# Reading a glycosyltransferase surface through minibinder substitutions

The target is a glycosyltransferase from Pseudomonadota, possibly just one domain of it. Its site spans two helical stretches, the strands beside them and nearby loops, mixing hydrophobic and charged side chains.

Target sequence: MSIASKHVCILMGIKNGESYLGEQLQSIQAQTHRNWSLVASDDGSSDRSVDVVRQFVNSCGSPVAIRSGPRAGFSANFMSLARSKDWHADYFAFSDQDDIWYADKLDRAVRRLESISQD

Starting minibinder, 67 residues: GKKFEKQLEKLIKELKDEVKKGNYSKKAIKQIIDIIKFYIKLKSKGKAKKAEKLLKELEKIRDKVNN

Modelled complex:
């Protein structure tokens, strides 16, 4: 109930991931925790990565935003996403473009954060 | 593995550099720290000795920012 109402904003870094993104995005769409949004930051892809994310925007049913990253590598892209003031959520979760999530990943993470003190 | 650990070390180094430069607000630094900690916990399953060391390093940065 209160766990299901928690909003998770997923932050994803993208670079030349056309071979990986479809499966990763589908694993996010399949999350049992449904109150999520996604911000994809494209760090200067030269392949069809942005097109893959754009098709996901049109089909997924959750809020998805695409932005241009700083084109300065993984760390700078991560930092640009992590410091953003444009999005508000109960939790922020960074996702790699190629690290398929089990369907209960967000549910388990939210339950852990809601039920235990900080480590 | 090794790629993940290298990425984490670079992230924490970059955070330290930006804190020294004063480029981020206190609130932004805390948010970045929380996101890095969560990323570490998601990837390491909380068992790696290196992950525990990195988590403690992040708490030290948070403490400095709070003071």
């Amino acid at each position: 109930m209160s766990i299901a109402s928690k909003h998770v904003c997923i932050l994803m870094g993208i670079k030349n991931g056309e071979s990986y993104l479809g499966e990763q995005l589908q694993s996010i769409q399949a999350q049992t925790h449904r109150n999520w949004s996604l911000v994809a930051s494209d760090d200067g892809s030269s392949d069809r990565s942005v097109d893959v994310v754009r098709q996901f925007v049109n089909s997924c049913g959750s809020p998805v935003a695409i932005r241009s990253g700083p084109r300065a590598g993984f760390s700078a892209n991560f930092m640009s996403l992590a410091r953003s003031k444009d999005w508000h959520a109960d939790y922020f979760a960074f996702s790699d473009q190629d690290d398929i999530w089990y369907a209960d990943k967000l549910d388990r993470a939210v339950r852990r954060l809601e039920s235990i003190s900080q480590d | 593995g090794k790629k993940f650990e290298k990425q984490l070390e670079k992230l924490i180094k970059e955070l330290k550099d930006e804190v020294k430069k004063g480029n981020y607000s206190k609130k932004a630094i805390k948010q970045i720290i929380d996101i890095i900690k969560f990323y570490i916990k998601l990837k390491s399953k909380g068992k790696a000795k290196k992950a525990e060391k990195l988590l403690k390093e992040l708490e030290k940065i948070r403490d400095k920012v709070n003071n």

The binder's first two helices face the target's Phe74, Phe78, Met79 and Phe92, with the second also reaching Asp96, Asp99 and Arg112. All structures and binding effects here are computed, and nothing has been measured.

Every substitution is in the binder. Each variant is built on and compared with the running best, initially the starting design.

## 1. Positions 7, 24, 42 and 43

Q: What does Gln7→Val/Tyr24→Gln/Leu42→Tyr/Lys43→Tyr do?

A: Predicted affinity is much lower, and no reliable pose emerges. The binder's Lys43 forms salt bridges with target Asp96 and Asp99, which neutral tyrosine cannot replace, though any of the four substitutions could contribute.

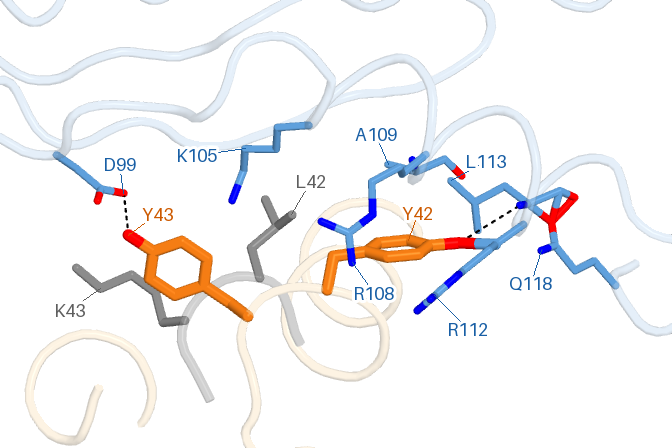
Leu42→Tyr/Lys43→Tyr near target Asp99 and Lys105, with old side chains gray, new ones orange and target residues blue. These views use one predicted model apiece and draw its polar contacts as dashes; some don't hold up in repeat predictions, and the text doesn't count them.

## 2. Positions 10, 38, 42 and 43

Q: How does Lys10→Met/Phe38→Tyr/Leu42→Phe/Lys43→His fare?

A: Predicted binding is far weaker, with no dependable placement. Histidine is a shorter, mostly neutral substitute for Lys43, and Tyr38 adds a hydroxyl where phenylalanine meets the target's nonpolar Phe92, Ala93, Ala109 and Leu113. Either may be costly.

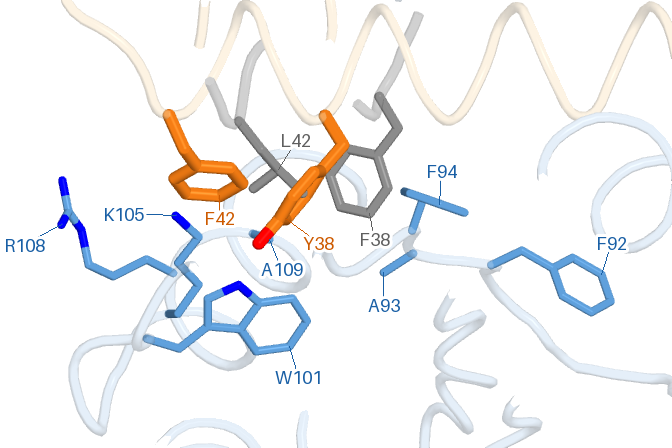
Phe38→Tyr/Leu42→Phe, overlaid on the earlier pose, near target Phe92 and Lys105.

## 3. Positions 11 and 28

Q: What follows from Leu11→Val/Ala28→Tyr?

A: The pair is predicted to be very harmful, leaving the pose uncertain. The binder's Leu11 rests against target Phe74, Ser75 and Phe78, which shorter valine may not reach. Ala28 has no lasting contact, but tyrosine adds considerable bulk there.

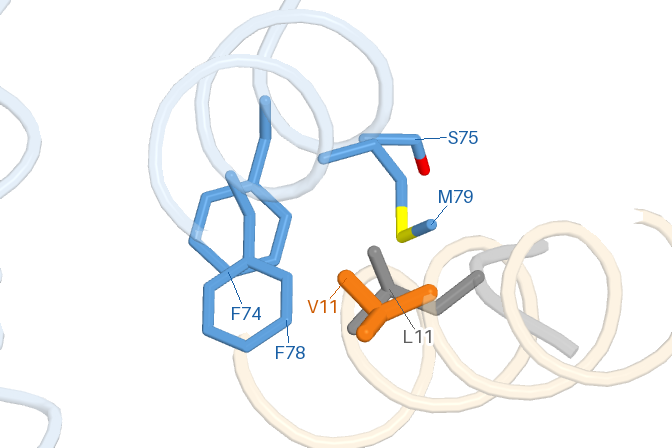
Leu11→Val beside target Phe74, Ser75 and Phe78.

## 4. Positions 15 and 42

Q: What is the effect of Leu15→Gln/Leu42→Arg?

A: Predicted affinity falls sharply, and the model cannot settle on a pose. Both leucines become polar: Leu15 lies against target Met79, and Leu42 against target Lys105, whose positive charge might repel arginine.

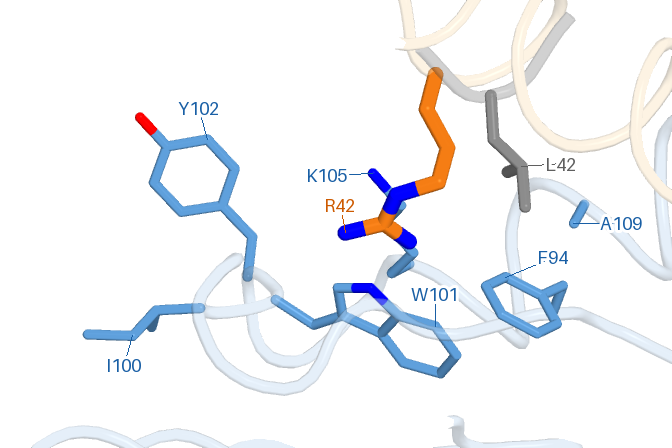
Leu42→Arg, overlaid on the earlier pose, near target Trp101 and Lys105.

## 5. Positions 7, 10, 38 and 39

Q: What happens with Gln7→Leu/Lys10→Leu/Phe38→Ile/Tyr39→Arg?

A: Binding is predicted to be much weaker, without a trustworthy pose. The binder's Tyr39 contacts target Phe74, Phe78 and Phe94 while hydrogen bonding to Asp96. Arginine could pair with the aspartate but seems poorly suited to that aromatic cluster.

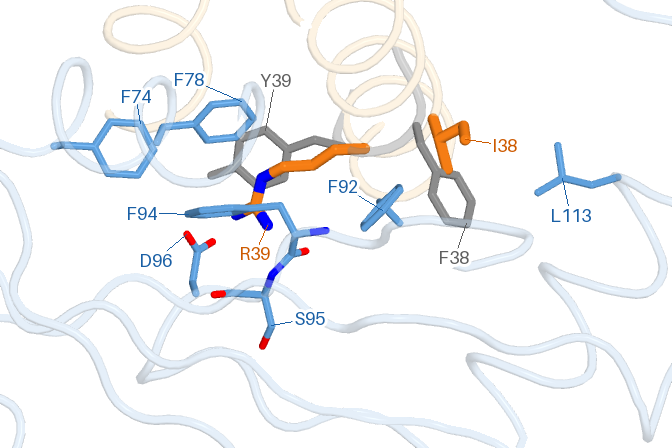
Tyr39→Arg/Phe38→Ile, overlaid on the earlier pose, near target Phe78, Phe92 and Asp96.

## 6. Positions 11 and 28

Q: And Leu11→Gln/Ala28→Tyr?

A: Predicted affinity is far lower, and placement is unreliable. Glutamine would bring a polar amide to the target's Phe74 and Phe78. Variant 3 also contains Tyr28, however, so neither result isolates position 11.

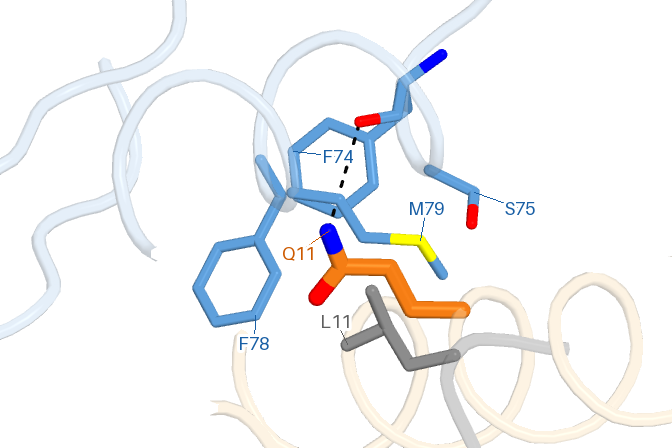
Leu11→Gln beside target Phe74, Phe78 and Met79.

## 7. Positions 14, 24, 28 and 32

Q: What comes of Glu14→Gln/Tyr24→Asp/Ala28→Trp/Ile32→Thr?

A: The set is predicted to be strongly harmful, and no convincing complex forms. The binder's Glu14, Tyr24 and Ile32 all touch target Met79, and the latter two also meet Arg83. Smaller, more polar replacements at 24 and 32 plausibly uncover this patch.

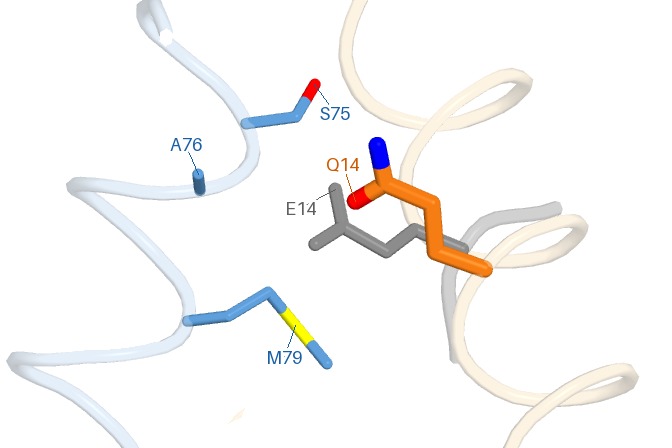
Glu14→Gln, overlaid on the earlier pose, near target Ser75 and Met79.

## 8. Positions 36 and 42

Q: How does Ile36→Val/Leu42→Phe compare?

A: Predicted binding weakens greatly, with the pose unresolved. Valine trims a carbon from the side chain touching target Phe78, while phenylalanine enlarges the one beside target Lys105. Both remain hydrophobic, suggesting that shape matters.

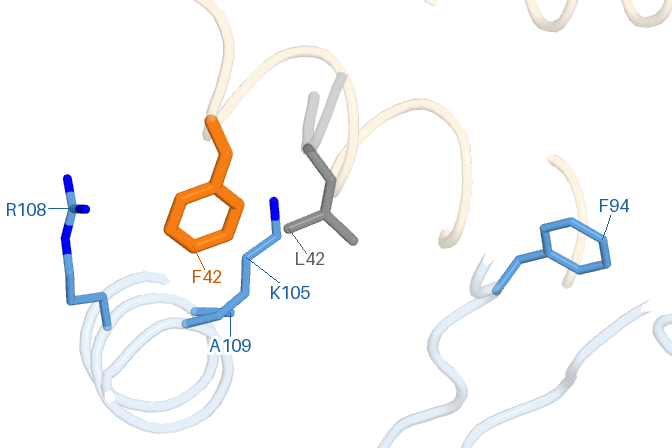
Leu42→Phe, overlaid on the earlier pose, near target Lys105 and Ala109.

## 9. Positions 7 and 41

Q: What does Gln7→Tyr/Lys41→Arg change?

A: Predicted affinity drops steeply, and the binder has no well-defined position. Tyrosine may crowd target Phe74, which Gln7 touches. Arginine retains Lys41's positive charge near target Arg112. These contacts do not clearly explain so large a loss.

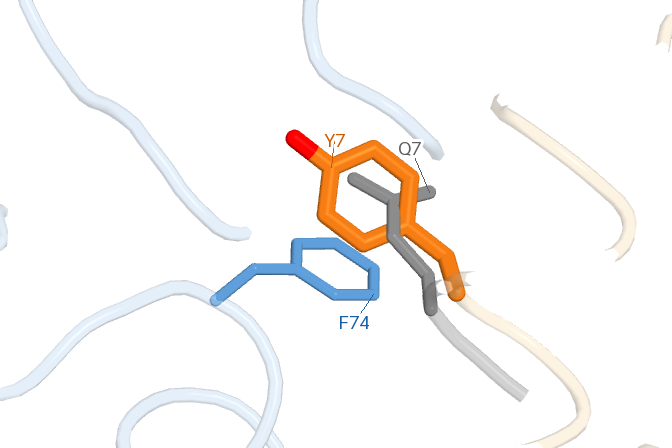
Gln7→Tyr beside target Phe74.

## 10. Positions 7, 14, 32 and 39

Q: Where does Gln7→Asp/Glu14→Asp/Ile32→Leu/Tyr39→Leu lead?

A: To much weaker predicted binding and a doubtful pose. Leucine lacks both Tyr39's ring and its hydroxyl for target Asp96. The short aspartates may also struggle to reach target Phe74 and Met79.

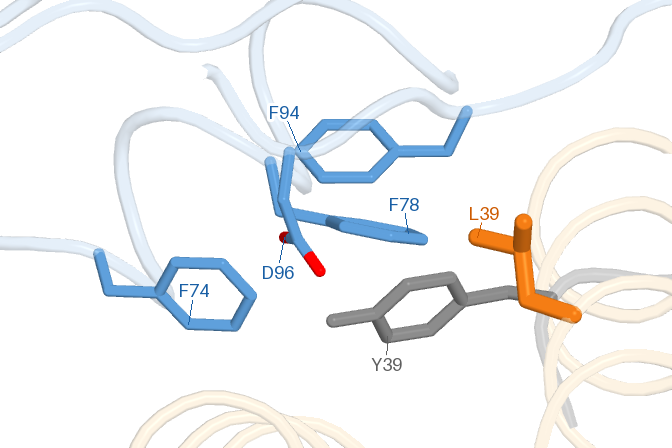
Tyr39→Leu, overlaid on the earlier pose, among target Phe74, Phe78, Phe94 and Asp96.

## 11. Positions 28 and 41

Q: What happens with Ala28→Glu/Lys41→Ile?

A: Predicted affinity is higher, and this becomes the running best. On the binder's second helix, Glu28 forms a salt bridge with target Arg83, where alanine had no lasting contact. Ile41 removes the like charge beside target Arg112 and nestles against it, Ala109 and Leu113.

The binder's Leu42 also gains target Ala93 and Trp101, while Leu15 loses its hold on Met79. Both substitutions make chemical sense, but their contributions cannot be separated.

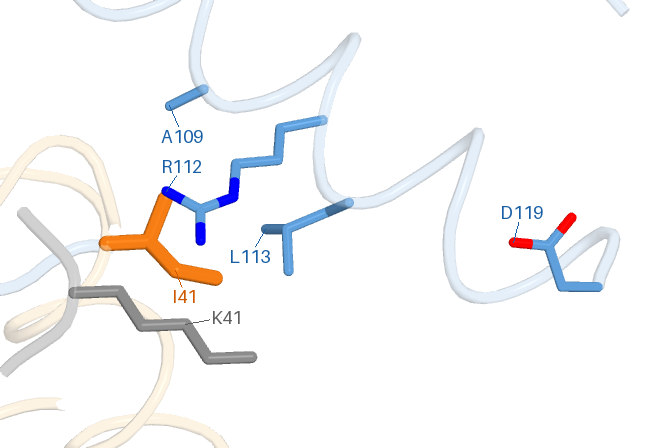
Lys41→Ile beside target Ala109, Arg112 and Leu113.

## 12. Positions 35 and 38

Q: What is the effect of Ile35→Thr/Phe38→Leu?

A: The pair is predicted to be helpful and is carried forward. Thr35 keeps target Phe78, Ala82 and Phe92 but loses the target's Leu11. Leu38 keeps target Ala93 and Leu113, giving up Tyr91, Phe92 and Ala109.

Lost contacts do not explain the gain. Smaller side chains may let the second helix seat more comfortably, consistent with the binder's Gln31 now packing against target Ala82.

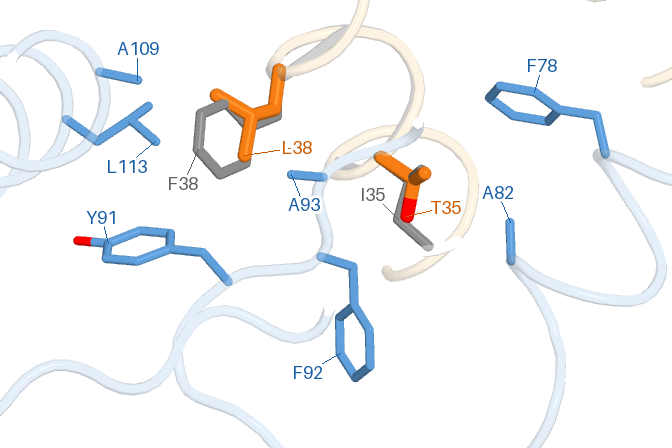
Phe38→Leu/Ile35→Thr near target Phe78, Phe92, Ala93 and Leu113.

## 13. Positions 11 and 24

Q: How does Leu11→Met/Tyr24→Trp fare?

A: Predicted binding is far weaker. Met11 gains target Phe94 and a backbone hydrogen bond with Ser75, but loses leucine's contacts with Phe74, Phe78 and Met79. Trp24, in the binder's loop, keeps target Arg83 and adds Met79. The binder's Thr35 also leaves target Phe78, so disrupted packing around that ring may outweigh the additions.

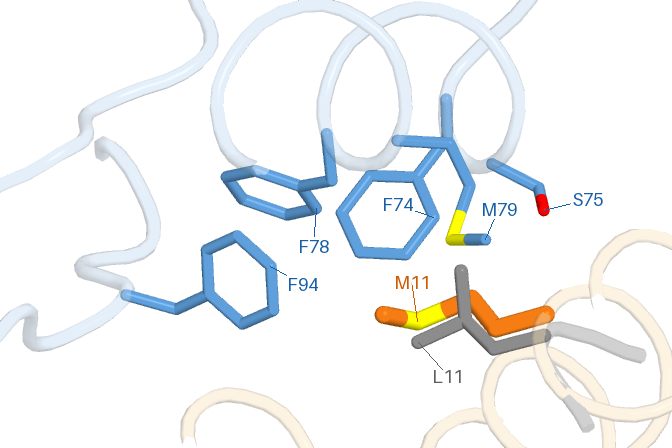
Leu11→Met near target Phe74, Ser75, Phe78 and Phe94.

## 14. Positions 39 and 41

Q: What follows from Tyr39→Asp/Ile41→Tyr?

A: Affinity is predicted to be much lower. Asp39 retains only target Phe94, losing Phe74, Phe78 and the hydrogen bond to Asp96, whose charge it now shares. Tyr41 touches target Arg112 as isoleucine did, making position 39 the likelier cause, though the binder's Leu42 also loses Ala93 and Trp101.

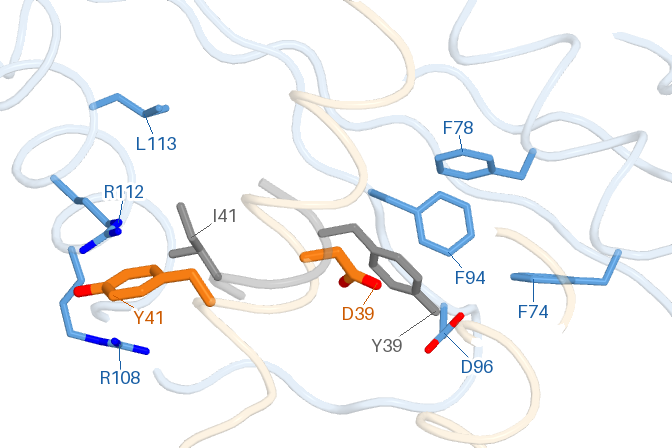
Tyr39→Asp/Ile41→Tyr near target Phe94, Asp96 and Arg112.

## 15. Positions 31 and 39

Q: What does Gln31→Glu/Tyr39→Phe do?

A: It is predicted to be very harmful, with no credible pose. Gln31 hydrogen bonds to the target backbone at Ala82 and Ser84, and Tyr39 to Asp96. Both replacements preserve most of the shape but remove hydrogen-bond donors, which may explain the loss.

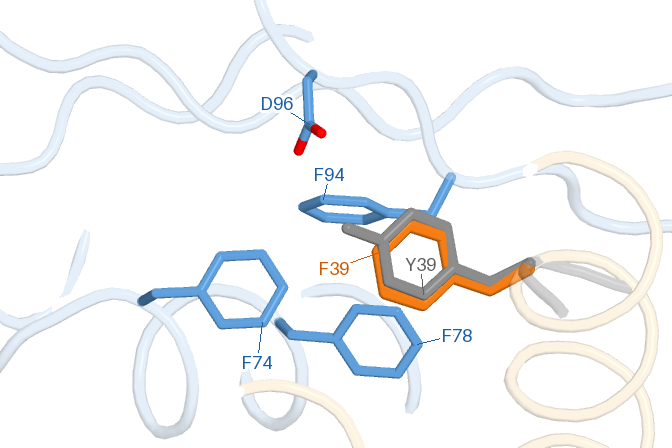
Tyr39→Phe among target Phe74, Phe78, Phe94 and Asp96.

## 16. Positions 14, 15, 36 and 38

Q: What comes of Glu14→Asp/Leu15→Ser/Ile36→Thr/Leu38→Ile?

A: Predicted affinity is far lower, and the docking is uncertain. Thr36 puts a hydroxyl where isoleucine meets target Phe78, and Ile38 changes the branching against target Ala93 and Leu113. Leu15 only grazes target Met79, but may support the binder's own fold.

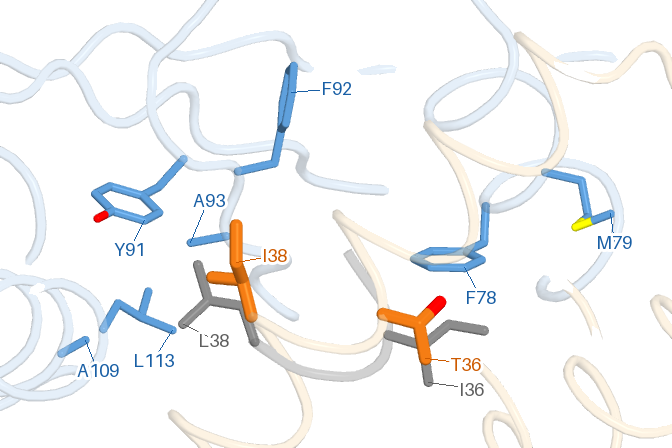
Leu38→Ile/Ile36→Thr near target Phe78, Ala93 and Leu113.

## 17. Positions 7, 28, 38 and 42

Q: How does Gln7→Glu/Glu28→Met/Leu38→Gly/Leu42→Phe compare?

A: Binding is predicted to weaken greatly, leaving no reliable arrangement. Met28 cannot form a salt bridge with target Arg83, and Gly38 removes a packing side chain and may loosen the helix. Phenylalanine may also overfill Leu42's space by target Ala93, Trp101 and Lys105.

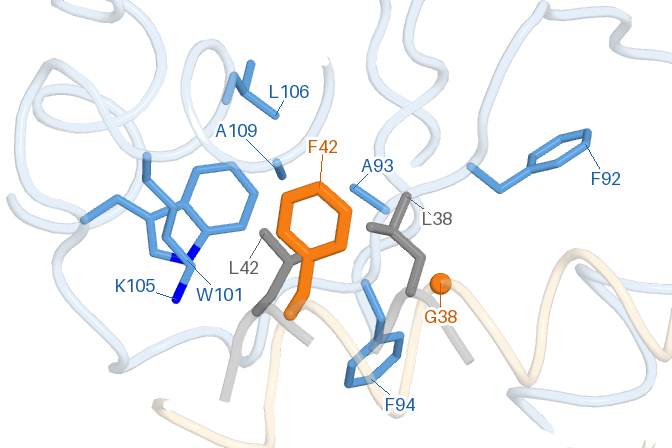
Leu42→Phe/Leu38→Gly near target Ala93, Trp101 and Lys105.

## 18. Positions 7, 10, 46 and 53

Q: What happens with Gln7→Lys/Lys10→Glu/Gly46→Glu/Lys53→Glu?

A: Predicted binding is stronger, making this the running best. On the first helix, Lys7 keeps target Phe74 and adds a salt bridge to Asp96. Glu10 hydrogen bonds to target Ser75, which lysine only brushed.

Glu46 lightly touches target Arg108 and Arg112, and Glu53 makes no lasting contact, but the binder's unchanged Glu52 now pairs with Arg112. Better charge matching is a plausible explanation, with no single substitution isolated.

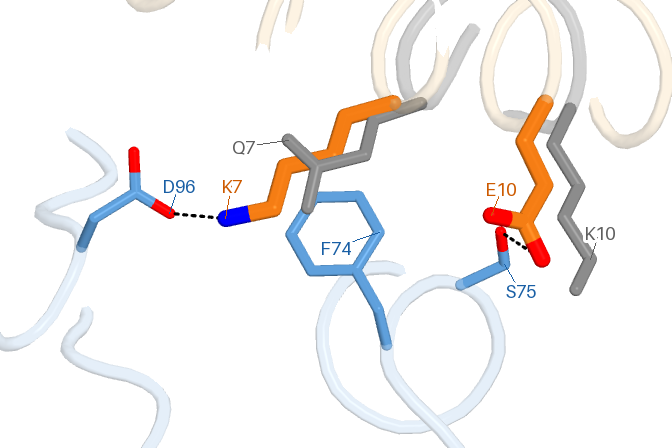
Gln7→Lys/Lys10→Glu beside target Phe74, Ser75 and Asp96.

## 19. Positions 30 and 31

Q: What is the effect of Lys30→Leu/Gln31→Arg?

A: The pair is predicted to be harmless but offers no clear gain, so it is not kept. Neither residue at 30 engages the target steadily. Arg31 preserves glutamine's packing on target Ala82 and Phe92 and its hydrogen bond to the Ser84 backbone, trading the Ala82 bond for one to Trp87's backbone. That looks like an even exchange.

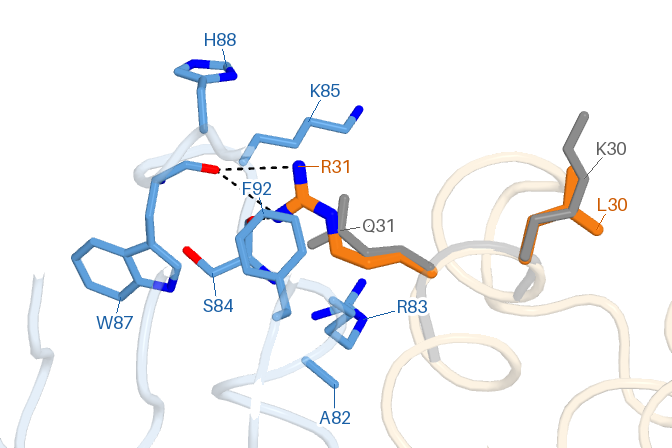
Gln31→Arg/Lys30→Leu near target Ala82, Ser84, Trp87 and Phe92.

## What this target wants

The overall best is variant 18, which also carries the substitutions of variants 11 and 12. Its predicted binding is much stronger than the starting design's, with a confidently modelled interface.

Final sequence: GKKFEKKLEELIKELKDEVKKGNYSKKEIKQIIDTIKLYIILKSKEKAKKAEELLKELEKIRDKVNN

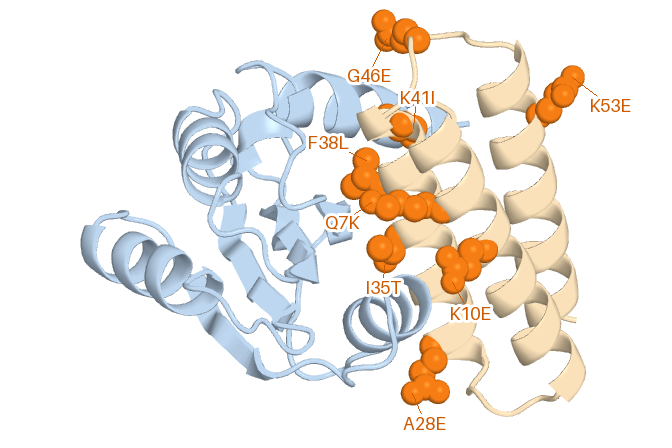
The final complex, with the target pale blue, the binder pale orange and side chains differing from the start as orange spheres.

The predictions favor a closely fitted hydrophobic center. The binder's Leu11, Ile32, Ile36 and Tyr39 cover the target surface around Phe74, Phe78 and Met79, with tyrosine also bonding to Asp96. Small Thr35 sits by target Phe92, while aliphatic Leu38, Ile41 and Leu42 line the region around Ala93, Ala109 and Leu113.

Around that center, they favor complementary charges: binder Lys7 and Lys43 toward target Asp96 and Asp99, Glu28 toward Arg83, and Glu52 toward Arg112. Glu10 suits target Ser75, and position 31 appears to need a hydrogen-bond donor, glutamine or arginine.

The predictions argue against replacing the binder's Leu11, Ile36, Tyr39 or Lys43, putting aromatic residues at 28 or 42, and leaving a positive charge at 41. Because every variant combines substitutions, these preferences remain inferences.